# Mutating a minibinder against a Mesonia fasciclin domain-containing protein

The target is a fasciclin domain-containing protein from Mesonia.

Target sequence: MRTLNYLSKLSLVAFLFLGLNAFAQDSSKTLTANISSASDLSEFYGLLETTKTVNLLNDGNSYTIFAPVNDAFESLIQEKYVNMPSGENKLRAITTYHILEGSWTLEKIQNKIKEKGGRTMVKTVEGTPLTFSDNEEGNLIVVDHLGRANVVISSENQSSNGLIYKTKSILLPAR

Starting binder sequence: MKFTKKQMRDIRIAALKAILDAHDYVDPEDHDAVDRFVFQALKAYLKENYGLTDDQSRELFDYLLFPADGDFLSDAPDDQ

Predicted structure:
């Protein structure tokens, strides 16, 4: 009886220690490191590299990223007639439109939605705001400048310098 | 012809850039003009970076629009 209890307590402590190490290992990676290793975000990582936005995300500040999954890129290529932004640096504008300054936890976003009467606007690094609301199922909805609603398809994933959410579509800014 | 995952990623980003550029130069309601612009821009990229012929570029362009009909991924590692 007593020996079994001691072994159970030692096993519980070892399990908690291993769990803590795995969690700390995941949260010790930067946003760009976590995105680069995520197989379903490889296209978005390509945008971060091509637009040289990796350096922005490693500047010592915290960011929140709404990273579109790879299928979002196929969908946009197939819908090539939608109203697209124009002018110089439009790949960078699209890329930085997915980025908020600071750590926007799901709770923080939901509290701001409630405070603002059902939806809130948050300025992106690109400058054009995203609009957030909840649907009737309780999912977080992000609406781009074109008024296109996108369900956020993941909880926040913690990184050492911010948070990652996943979206099913590429968000399009003004112009 | 076969590409790594990284190469296919780069090709899709080039296609996206071509689409964005088309909206600066052609009427987006003229779907044929958009399609021609996007194909010409992507073809130039594919020739410059991978040496593809016009026929190979058309095949890959059609795959990007209708991916169920082709397989352009190779076994080569795409990391690092």
């Amino acid at each position: 009886m007593r020996t079994l209890n001691y072994l159970s307590k030692l096993s519980l402590v070892a399990f908690l220690f291993l769990g803590l190490n795995a969690f700390a290992q995941d949260s010790s990676k930067t946003l760009t490191a976590n995105i680069s290793s995520a197989s379903d975000l490889s296209e978005f990582y390509g945008l971060l590299e091509t637009t040289k936005t990796v350096n922005l995300l490693n500047d010592g500040n915290s960011y929140t990223i709404f990273a579109p999954v790879n299928d979002a890129f196929e969908s946009l290529i197939q819908e090539k007639y939608v109203n697209m932004p124009s002018g110089e640096n439009k790949l960078r504008a699209i890329t930085t439109y997915h980025i908020l300054e600071g750590s926007w936890t799901l709770e923080k976003i939901q509290n701001k939605i409630k405070e603002k009467g059902g939806r809130t606007m948050v300025k992106t690094v690109e400058g054009t705001p995203l609009t957030f609301s909840d649907n009737e199922e309780g999912n977080l909805i992000v609406v781009d400048h074109l008024g296109r609603a996108n369900v956020v398809i993941s909880s926040e994933n913690q990184s050492s310098n911010g948070l990652i959410y996943k979206t099913k579509s590429i968000l399009l800014p003004a112009r | 012809m076969k590409f790594t995952k990284k190469q296919m990623r780069d090709i899709r980003i080039a296609a996206l850039k071509a689409i964005l550029d088309a909206h600066d130069y052609v009427d987006p309601e003229d779907h044929d003009a958009v399609d021609r612009f996007v194909f010409q821009a992507l073809k130039a990229y594919l020739k410059e970076n991978y040496g593809l012929t016009d026929d190979q570029s058309r095949e890959l362009f059609d795959y990007l629009l209708f991916p169920a009909d082709g397989d352009f991924l190779s076994d080569a590692p795409d990391d690092q």

All structures and binding outcomes described here come from computational prediction, and none has been measured.

## Around target Gln78, Lys80 and Tyr81

Step 1 is H23E, and the variant's predicted grip on the target is looser than before. In binder helix 1, His23 hydrogen-bonds to the backbone of target Lys80 and lies against target Tyr81 and Met84. Glu23 keeps Met84 and forms a salt bridge with target Arg175, but gives up the other contacts. Binder Asp21 also loses its salt bridge to target Lys90. Glutamate has neither a ring nor a side-chain hydrogen-bond donor, and the new charge pair apparently cannot make up for that. The starting design remains the current lead.

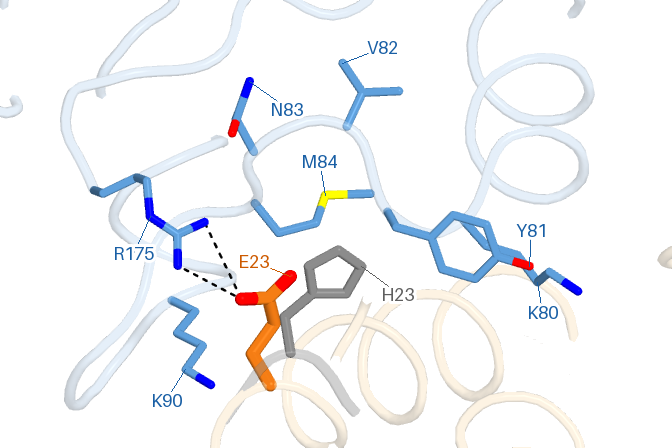
H23E beside target Lys80, Tyr81, Met84 and Arg175, with the old side chain in gray, the new one in orange and target residues in blue. Here and below, any dashes link polar atoms that lie close in one sampled model; the description keeps to bonds found in a majority of the models.

In step 2, P67H is introduced into the current lead, and predicted binding improves. Pro67, in the loop after binder helix 3, only grazes target Glu74 and Gln78, whereas His67 rests against Gln78 and hydrogen-bonds to it. The neighbours shift too: binder Leu65 moves its backbone hydrogen bond from target Gln78 to Lys80, and binder Phe66 settles against Lys80. Salt bridges from binder Arg12 to target Glu74 and from binder Asp35 to Lys80 are lost. The gain may come from the new bond or from removing proline's constraint on the backbone. P67H is carried forward.

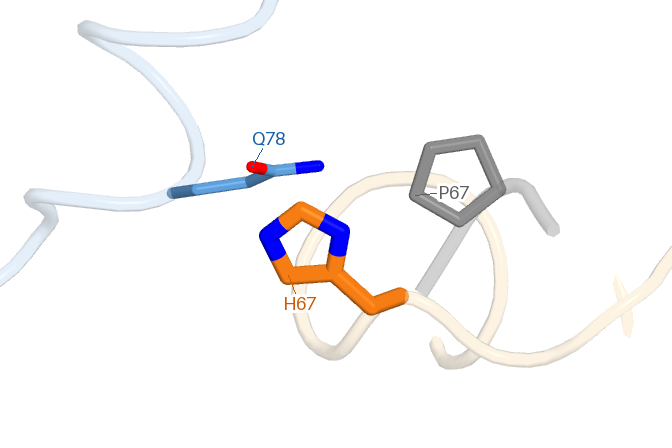
P67H near target Gln78, with the old binder laid onto the new pose.

With D35I in step 3, the computed association with the target seems to deteriorate sharply. Asp35, in binder helix 2, touches target Tyr81 and hydrogen-bonds to it. Isoleucine cannot make that bond, which suggests that a polar group matters here. However, the variant cannot be placed reliably on the target, so there are no new contacts to check this against. Asp35 stays.

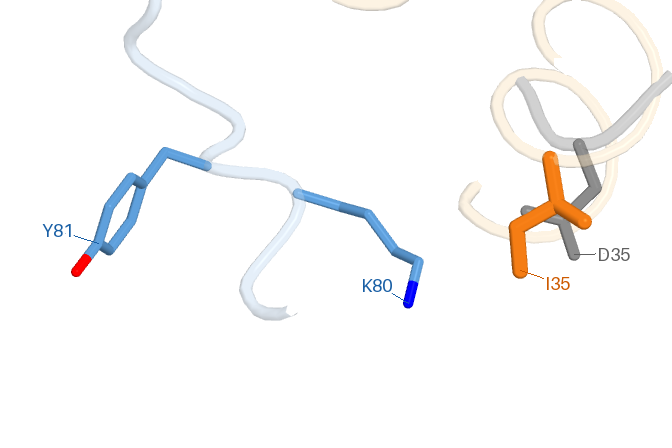
D35I with target Lys80 and Tyr81.

## Binder helices 1 and 2

The L16F+D24R form of the binder, in step 4, is predicted to grip the target less tightly. Both positions are in helix 1. Leu16 sits against target Leu76 and Leu91, and Phe16 keeps both while reaching Ile94. Asp24 touches target Ser86, hydrogen-bonds to the backbone of Gly87 and pairs with Lys90, whereas Arg24 merely leans on Gly87 and Glu88. Binder Asp21 loses its bridge to Lys90 as well. Reversing a charge beside that lysine is a plausible cost, but so is crowding by the ring, and the pair cannot tell them apart. Neither mutation is kept.

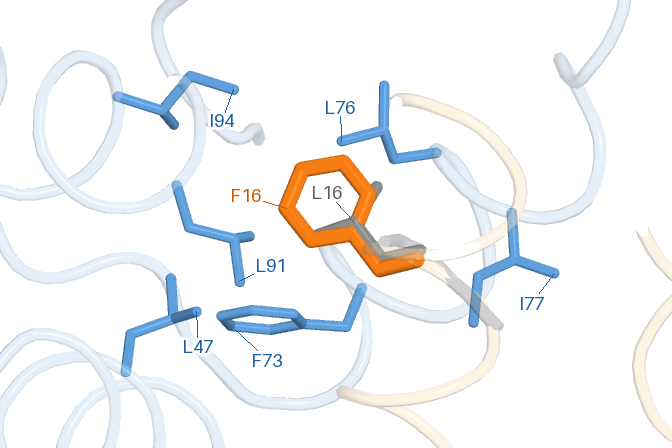
L16F among target Leu47, Phe73, Leu76, Ile77, Leu91 and Ile94.

Step 5 concerns F37Y, and predicted binding holds about level. Neither phenylalanine nor tyrosine at this position in binder helix 2 makes lasting contact with the target, so the added hydroxyl presumably has nothing to offer the interface. The current lead keeps Phe37.

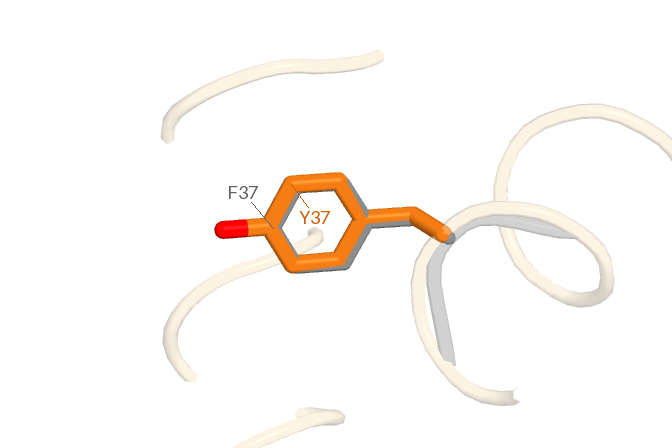
F37Y, with no target residue close enough to be drawn.

Following V34F in step 6, the target is expected to be bound better than by the current lead. Val34, in binder helix 2, reaches only target Tyr81. Phe34 spans both Tyr81 and Lys80, and binder Pro28 also comes to rest on Tyr81. A broad nonpolar ring probably suits the surface formed by a tyrosine and the hydrocarbon stem of a lysine. Binder Ile19 and Leu20 lose touch with target Met84 and Pro85, respectively, but V34F is carried forward.

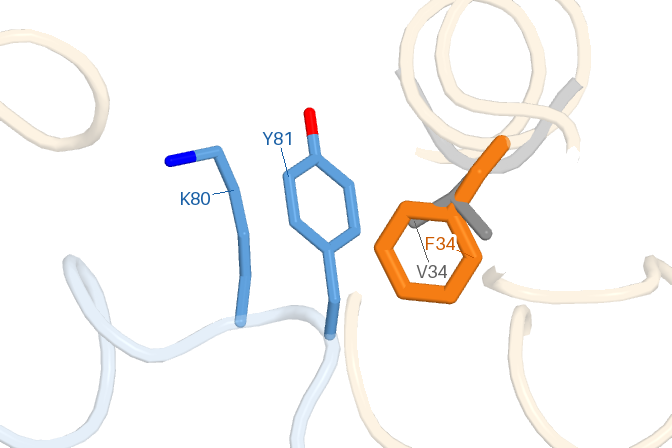
V34F with target Lys80 and Tyr81.

## Along binder helix 1

Step 7 is H23F, whose modelled grip is looser than the current lead's. In the lead, binder His23 hydrogen-bonds to the backbone of both target Lys80 and Val82. Phe23 lies against target Tyr81, Val82 and Met84 but cannot form those bonds, and binder Pro28 slips off Tyr81. Together with H23E, this suggests that the site favours histidine's combination of a ring and hydrogen-bonding nitrogens. His23 stays.

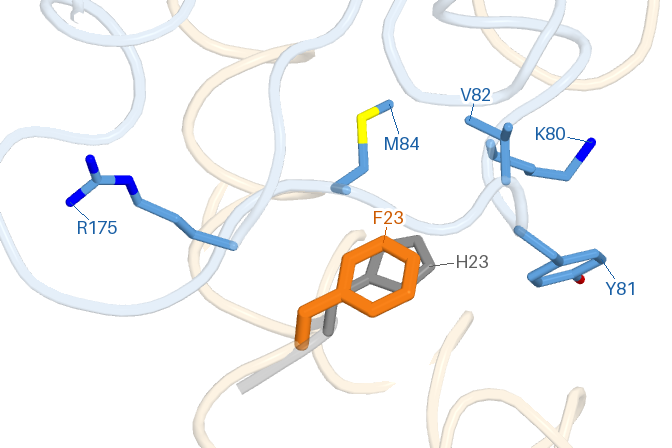
H23F with target Lys80, Tyr81, Val82, Met84 and Arg175.

When I13V+K17L is introduced in step 8, computed binding declines. Binder Ile13 covers target Gly46 and Leu47, while the shorter Val13 retains only Leu47. Binder Lys17 lies against target Leu91, and Leu17 has no consistent partner despite being more hydrophobic. Both side chains lose reach, which may explain the decline, though their separate shares are unknown. Neither is kept.

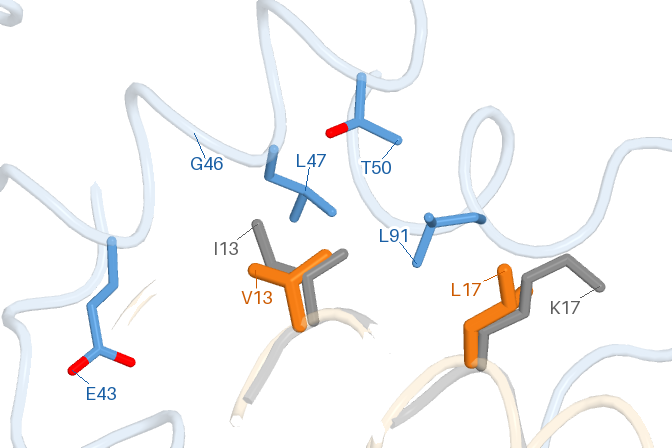
I13V+K17L with target Glu43, Gly46, Leu47, Thr50 and Leu91.

With I19M in step 9, the predicted association seems to weaken. Binder Ile19 contacts target Ile77 and Lys80, and Met19 adds Met84 to these. One helical turn away, however, binder His23 loses its bond to the Lys80 backbone and its contact with target Tyr81, and binder Pro28 also leaves Tyr81. The longer side chain may gain its contact by unsettling these neighbours. Ile19 stays.

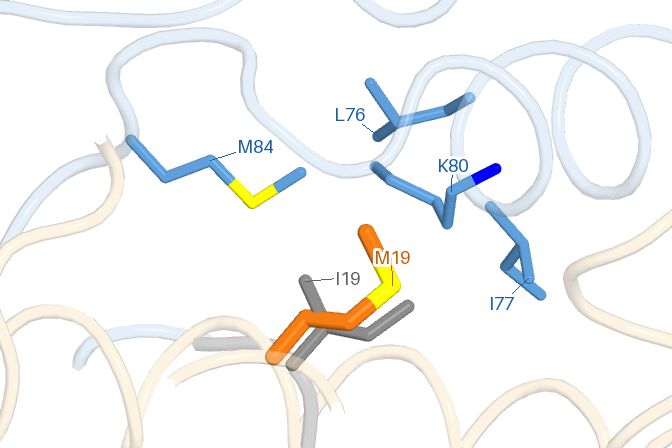
I19M with target Leu76, Ile77, Lys80 and Met84.

## Binder positions 9 and 64 to 67

The R9N+H67G form, in step 10, is predicted to grip the target more tightly. In binder helix 1, Arg9 lies across target Ser42, Glu43 and Gly46 and forms a salt bridge with Glu49. The shorter Asn9 hydrogen-bonds to Ser42 and still touches Glu43. Binder Lys5 gains a hydrogen bond to the backbone of target Ser39, and binder Arg12 recovers its bridge to Glu74. In the loop, Gly67 gives up the histidine's bond and only brushes target Gln78, so that bond appears dispensable in this setting. Neither mutation can be credited alone, and both are carried forward.

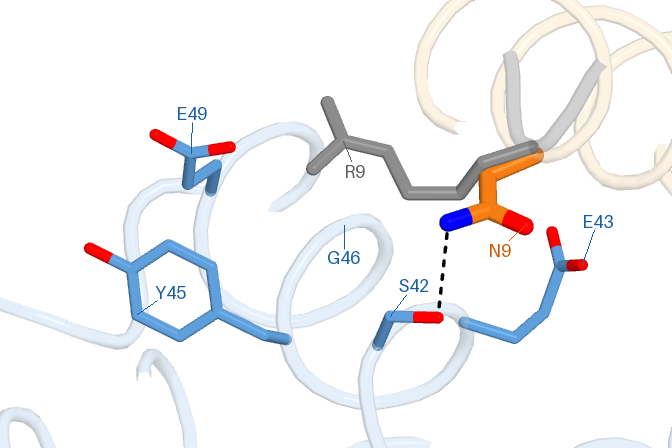
R9N with target Ser42, Glu43, Tyr45, Gly46 and Glu49.

For L65F in step 11, predicted binding worsens. Leu65, in binder helix 3, fits against target Ile77 and Lys80 and makes a backbone hydrogen bond to Lys80. Phe65 touches the same residues but loses the bond, and binder Phe66 leaves Lys80. The bulkier ring may push this stretch of backbone out of position, and a restored bridge from binder Asp35 to Lys80 does not compensate. Leu65 stays.

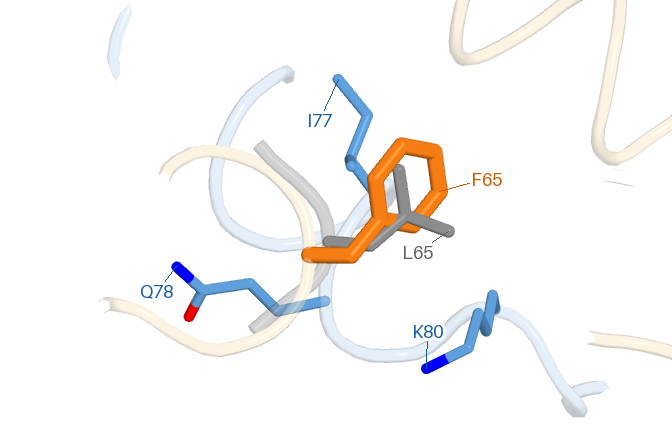
L65F with target Ile77, Gln78 and Lys80.

Following L64H in step 12, the target is expected to be bound much worse than by the current lead. Leu64, also in binder helix 3, only skims target Ile77 and Gln78, and His64 makes no persistent target contact. That small difference does not explain so large a drop. Binder Arg12 loses its hold on target Glu74 and Ile77, so the leucine may support the binder's own structure or its seating on the target. Leu64 stays.

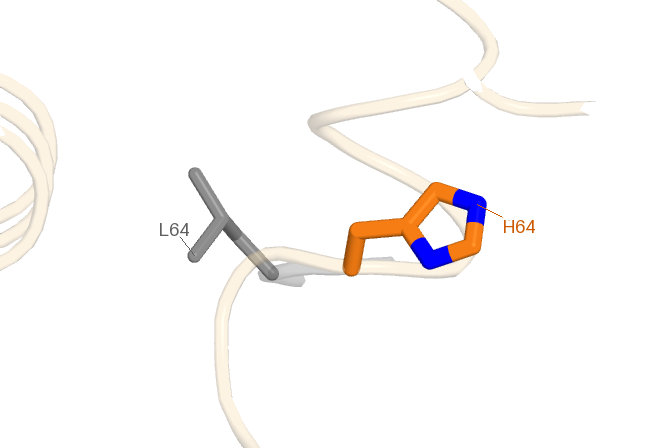
L64H, with the old binder laid onto the new pose and no target residue close enough to be drawn.

## Facing target Tyr81, Leu91 and Glu74

Step 13 is F34Y, and the variant's computed grip is looser than before. Like Phe34, binder Tyr34 covers target Lys80 and Tyr81, and it adds a hydrogen bond to the Lys80 backbone. Binder Pro28, though, loses contact with Tyr81. The contacts do not clearly account for the decline, but the hydroxyl may cost more to bury and accommodate than its bond returns. Phe34 stays.

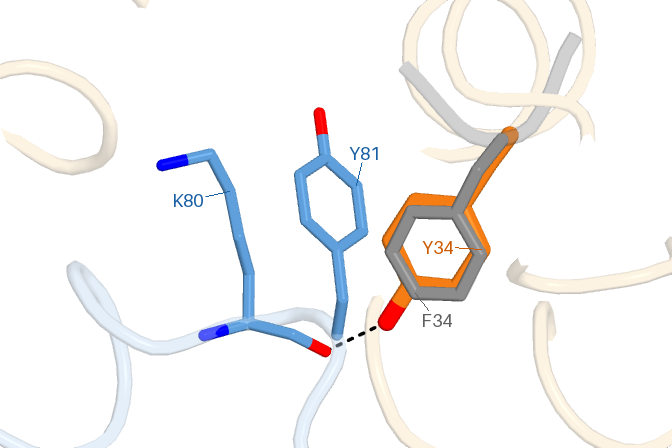
F34Y with target Lys80 and Tyr81.

When L16E is introduced in step 14, predicted binding declines steeply. Leu16, in binder helix 1, nestles against the hydrophobic target residues Leu76 and Leu91. No dependable bound arrangement emerges for the variant. The likely reason is that glutamate would have to bury a charge among nonpolar side chains. Leu16 stays.

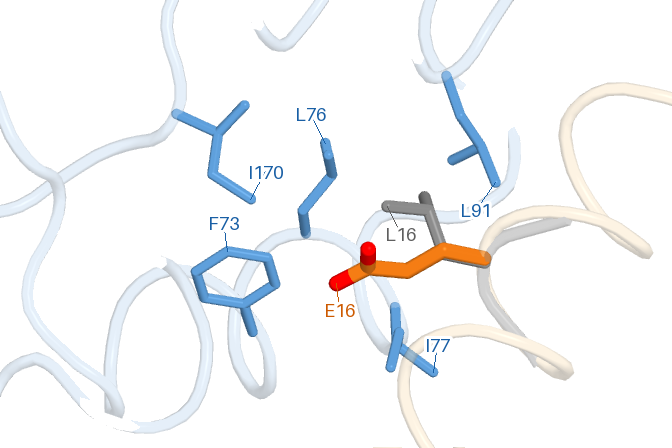
L16E near target Phe73, Leu76, Ile77, Leu91 and Ile170, with the variant laid onto the earlier design's pose.

With R12F in step 15, the modelled association seems to deteriorate. Arg12, in binder helix 1, lies against target Glu43 and Ile77 and forms salt bridges with Glu43 and Glu74. Phe12 touches all of these residues but offers the glutamates no countercharge, which probably accounts for the loss. Arg12 stays.

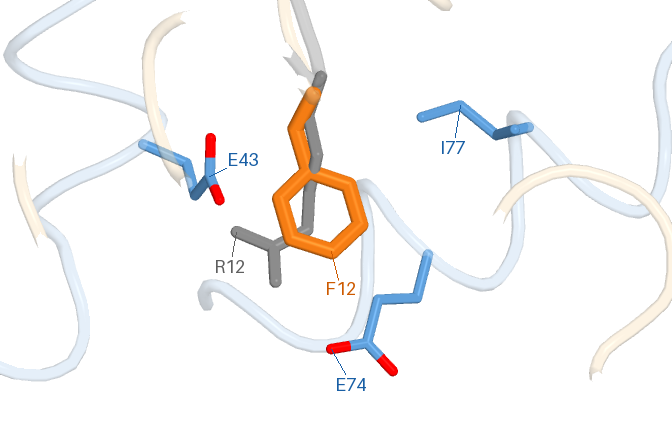
R12F with target Glu43, Glu74 and Ile77.

## The approaches to target Lys80

The F34L+F66E form, in step 16, is predicted to grip the target less tightly. Binder Leu34 still touches target Lys80 and Tyr81, as Phe34 does, but binder Pro28 again leaves Tyr81. In binder helix 3, Glu66 replaces the phenylalanine's nonpolar contact with Lys80 by a salt bridge, and binder Asp35 also pairs with that lysine. Covering Lys80 with rings may be worth more than matching its charge, although the two mutations cannot be judged separately. Both phenylalanines stay.

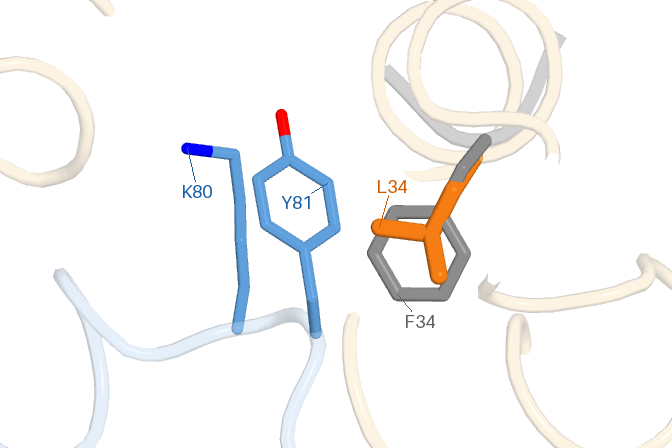
F34L with target Lys80 and Tyr81.

Step 17 is G67P, which restores the starting residue in the binder loop, and predicted binding worsens. Glycine and proline alike make only glancing contact with target Gln78. With proline, however, binder Leu65 loses its backbone bond to target Lys80, Phe66 pulls away, and Asp35 pairs with the lysine, largely reversing the shift in step 2. Histidine and glycine both permit the Leu65 and Phe66 contacts, so proline's rigid backbone is the likely obstacle. Gly67 stays.

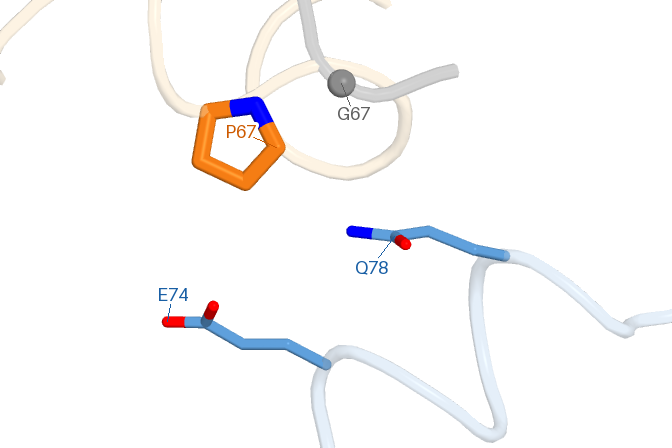
G67P near target Glu74 and Gln78, with the old binder laid onto the new pose.

## The resulting design

The best design overall is the one from step 10, which differs from the start by R9N+V34F+P67G. It is predicted to bind far better than the starting binder, and its interface is modelled with confidence.

Final binder sequence: MKFTKKQMNDIRIAALKAILDAHDYVDPEDHDAFDRFVFQALKAYLKENYGLTDDQSRELFDYLLFGADGDFLSDAPDDQ

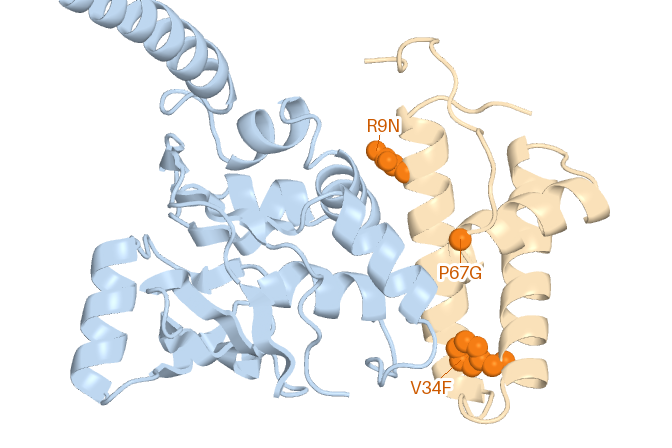
The whole final complex, with the target in pale blue, the binder in pale orange and the side chains that differ from the start as orange spheres.

## What this target wants from a binder

The predictions favour a hydrophobic centre on binder helix 1. Leu16 meets target Leu76 and Leu91, Ile19 meets Ile77 and Lys80, and Leu20, which no step mutates, spreads over Met84, Pro85, Lys90, Leu91 and Ile94. Polar residues flank this centre. Binder Arg12 supplies a positive charge for target Glu43 and Glu74, while binder Asp21 and Asp24 supply negative charges for Lys90. Binder Asn9, introduced together with Gly67, hydrogen-bonds to target Ser42.

Around target Lys80 and Tyr81, the predictions favour a hydrogen-bonding ring at binder position 23, phenylalanine at 34 and aspartate at 35. They also favour keeping binder Leu64, Leu65 and Phe66, followed by a residue other than proline, so that helix 3 can settle against Lys80.

The changes to avoid most, by these predictions, are a negative charge at binder position 16, isoleucine at 35 and histidine at 64. Uncharged phenylalanine at 12, extra length at 19 and extra bulk at 65 are also disfavoured. A new salt bridge or hydrogen bond is not enough in itself, since several variants gain one while losing neighbouring contacts and are predicted to bind less well.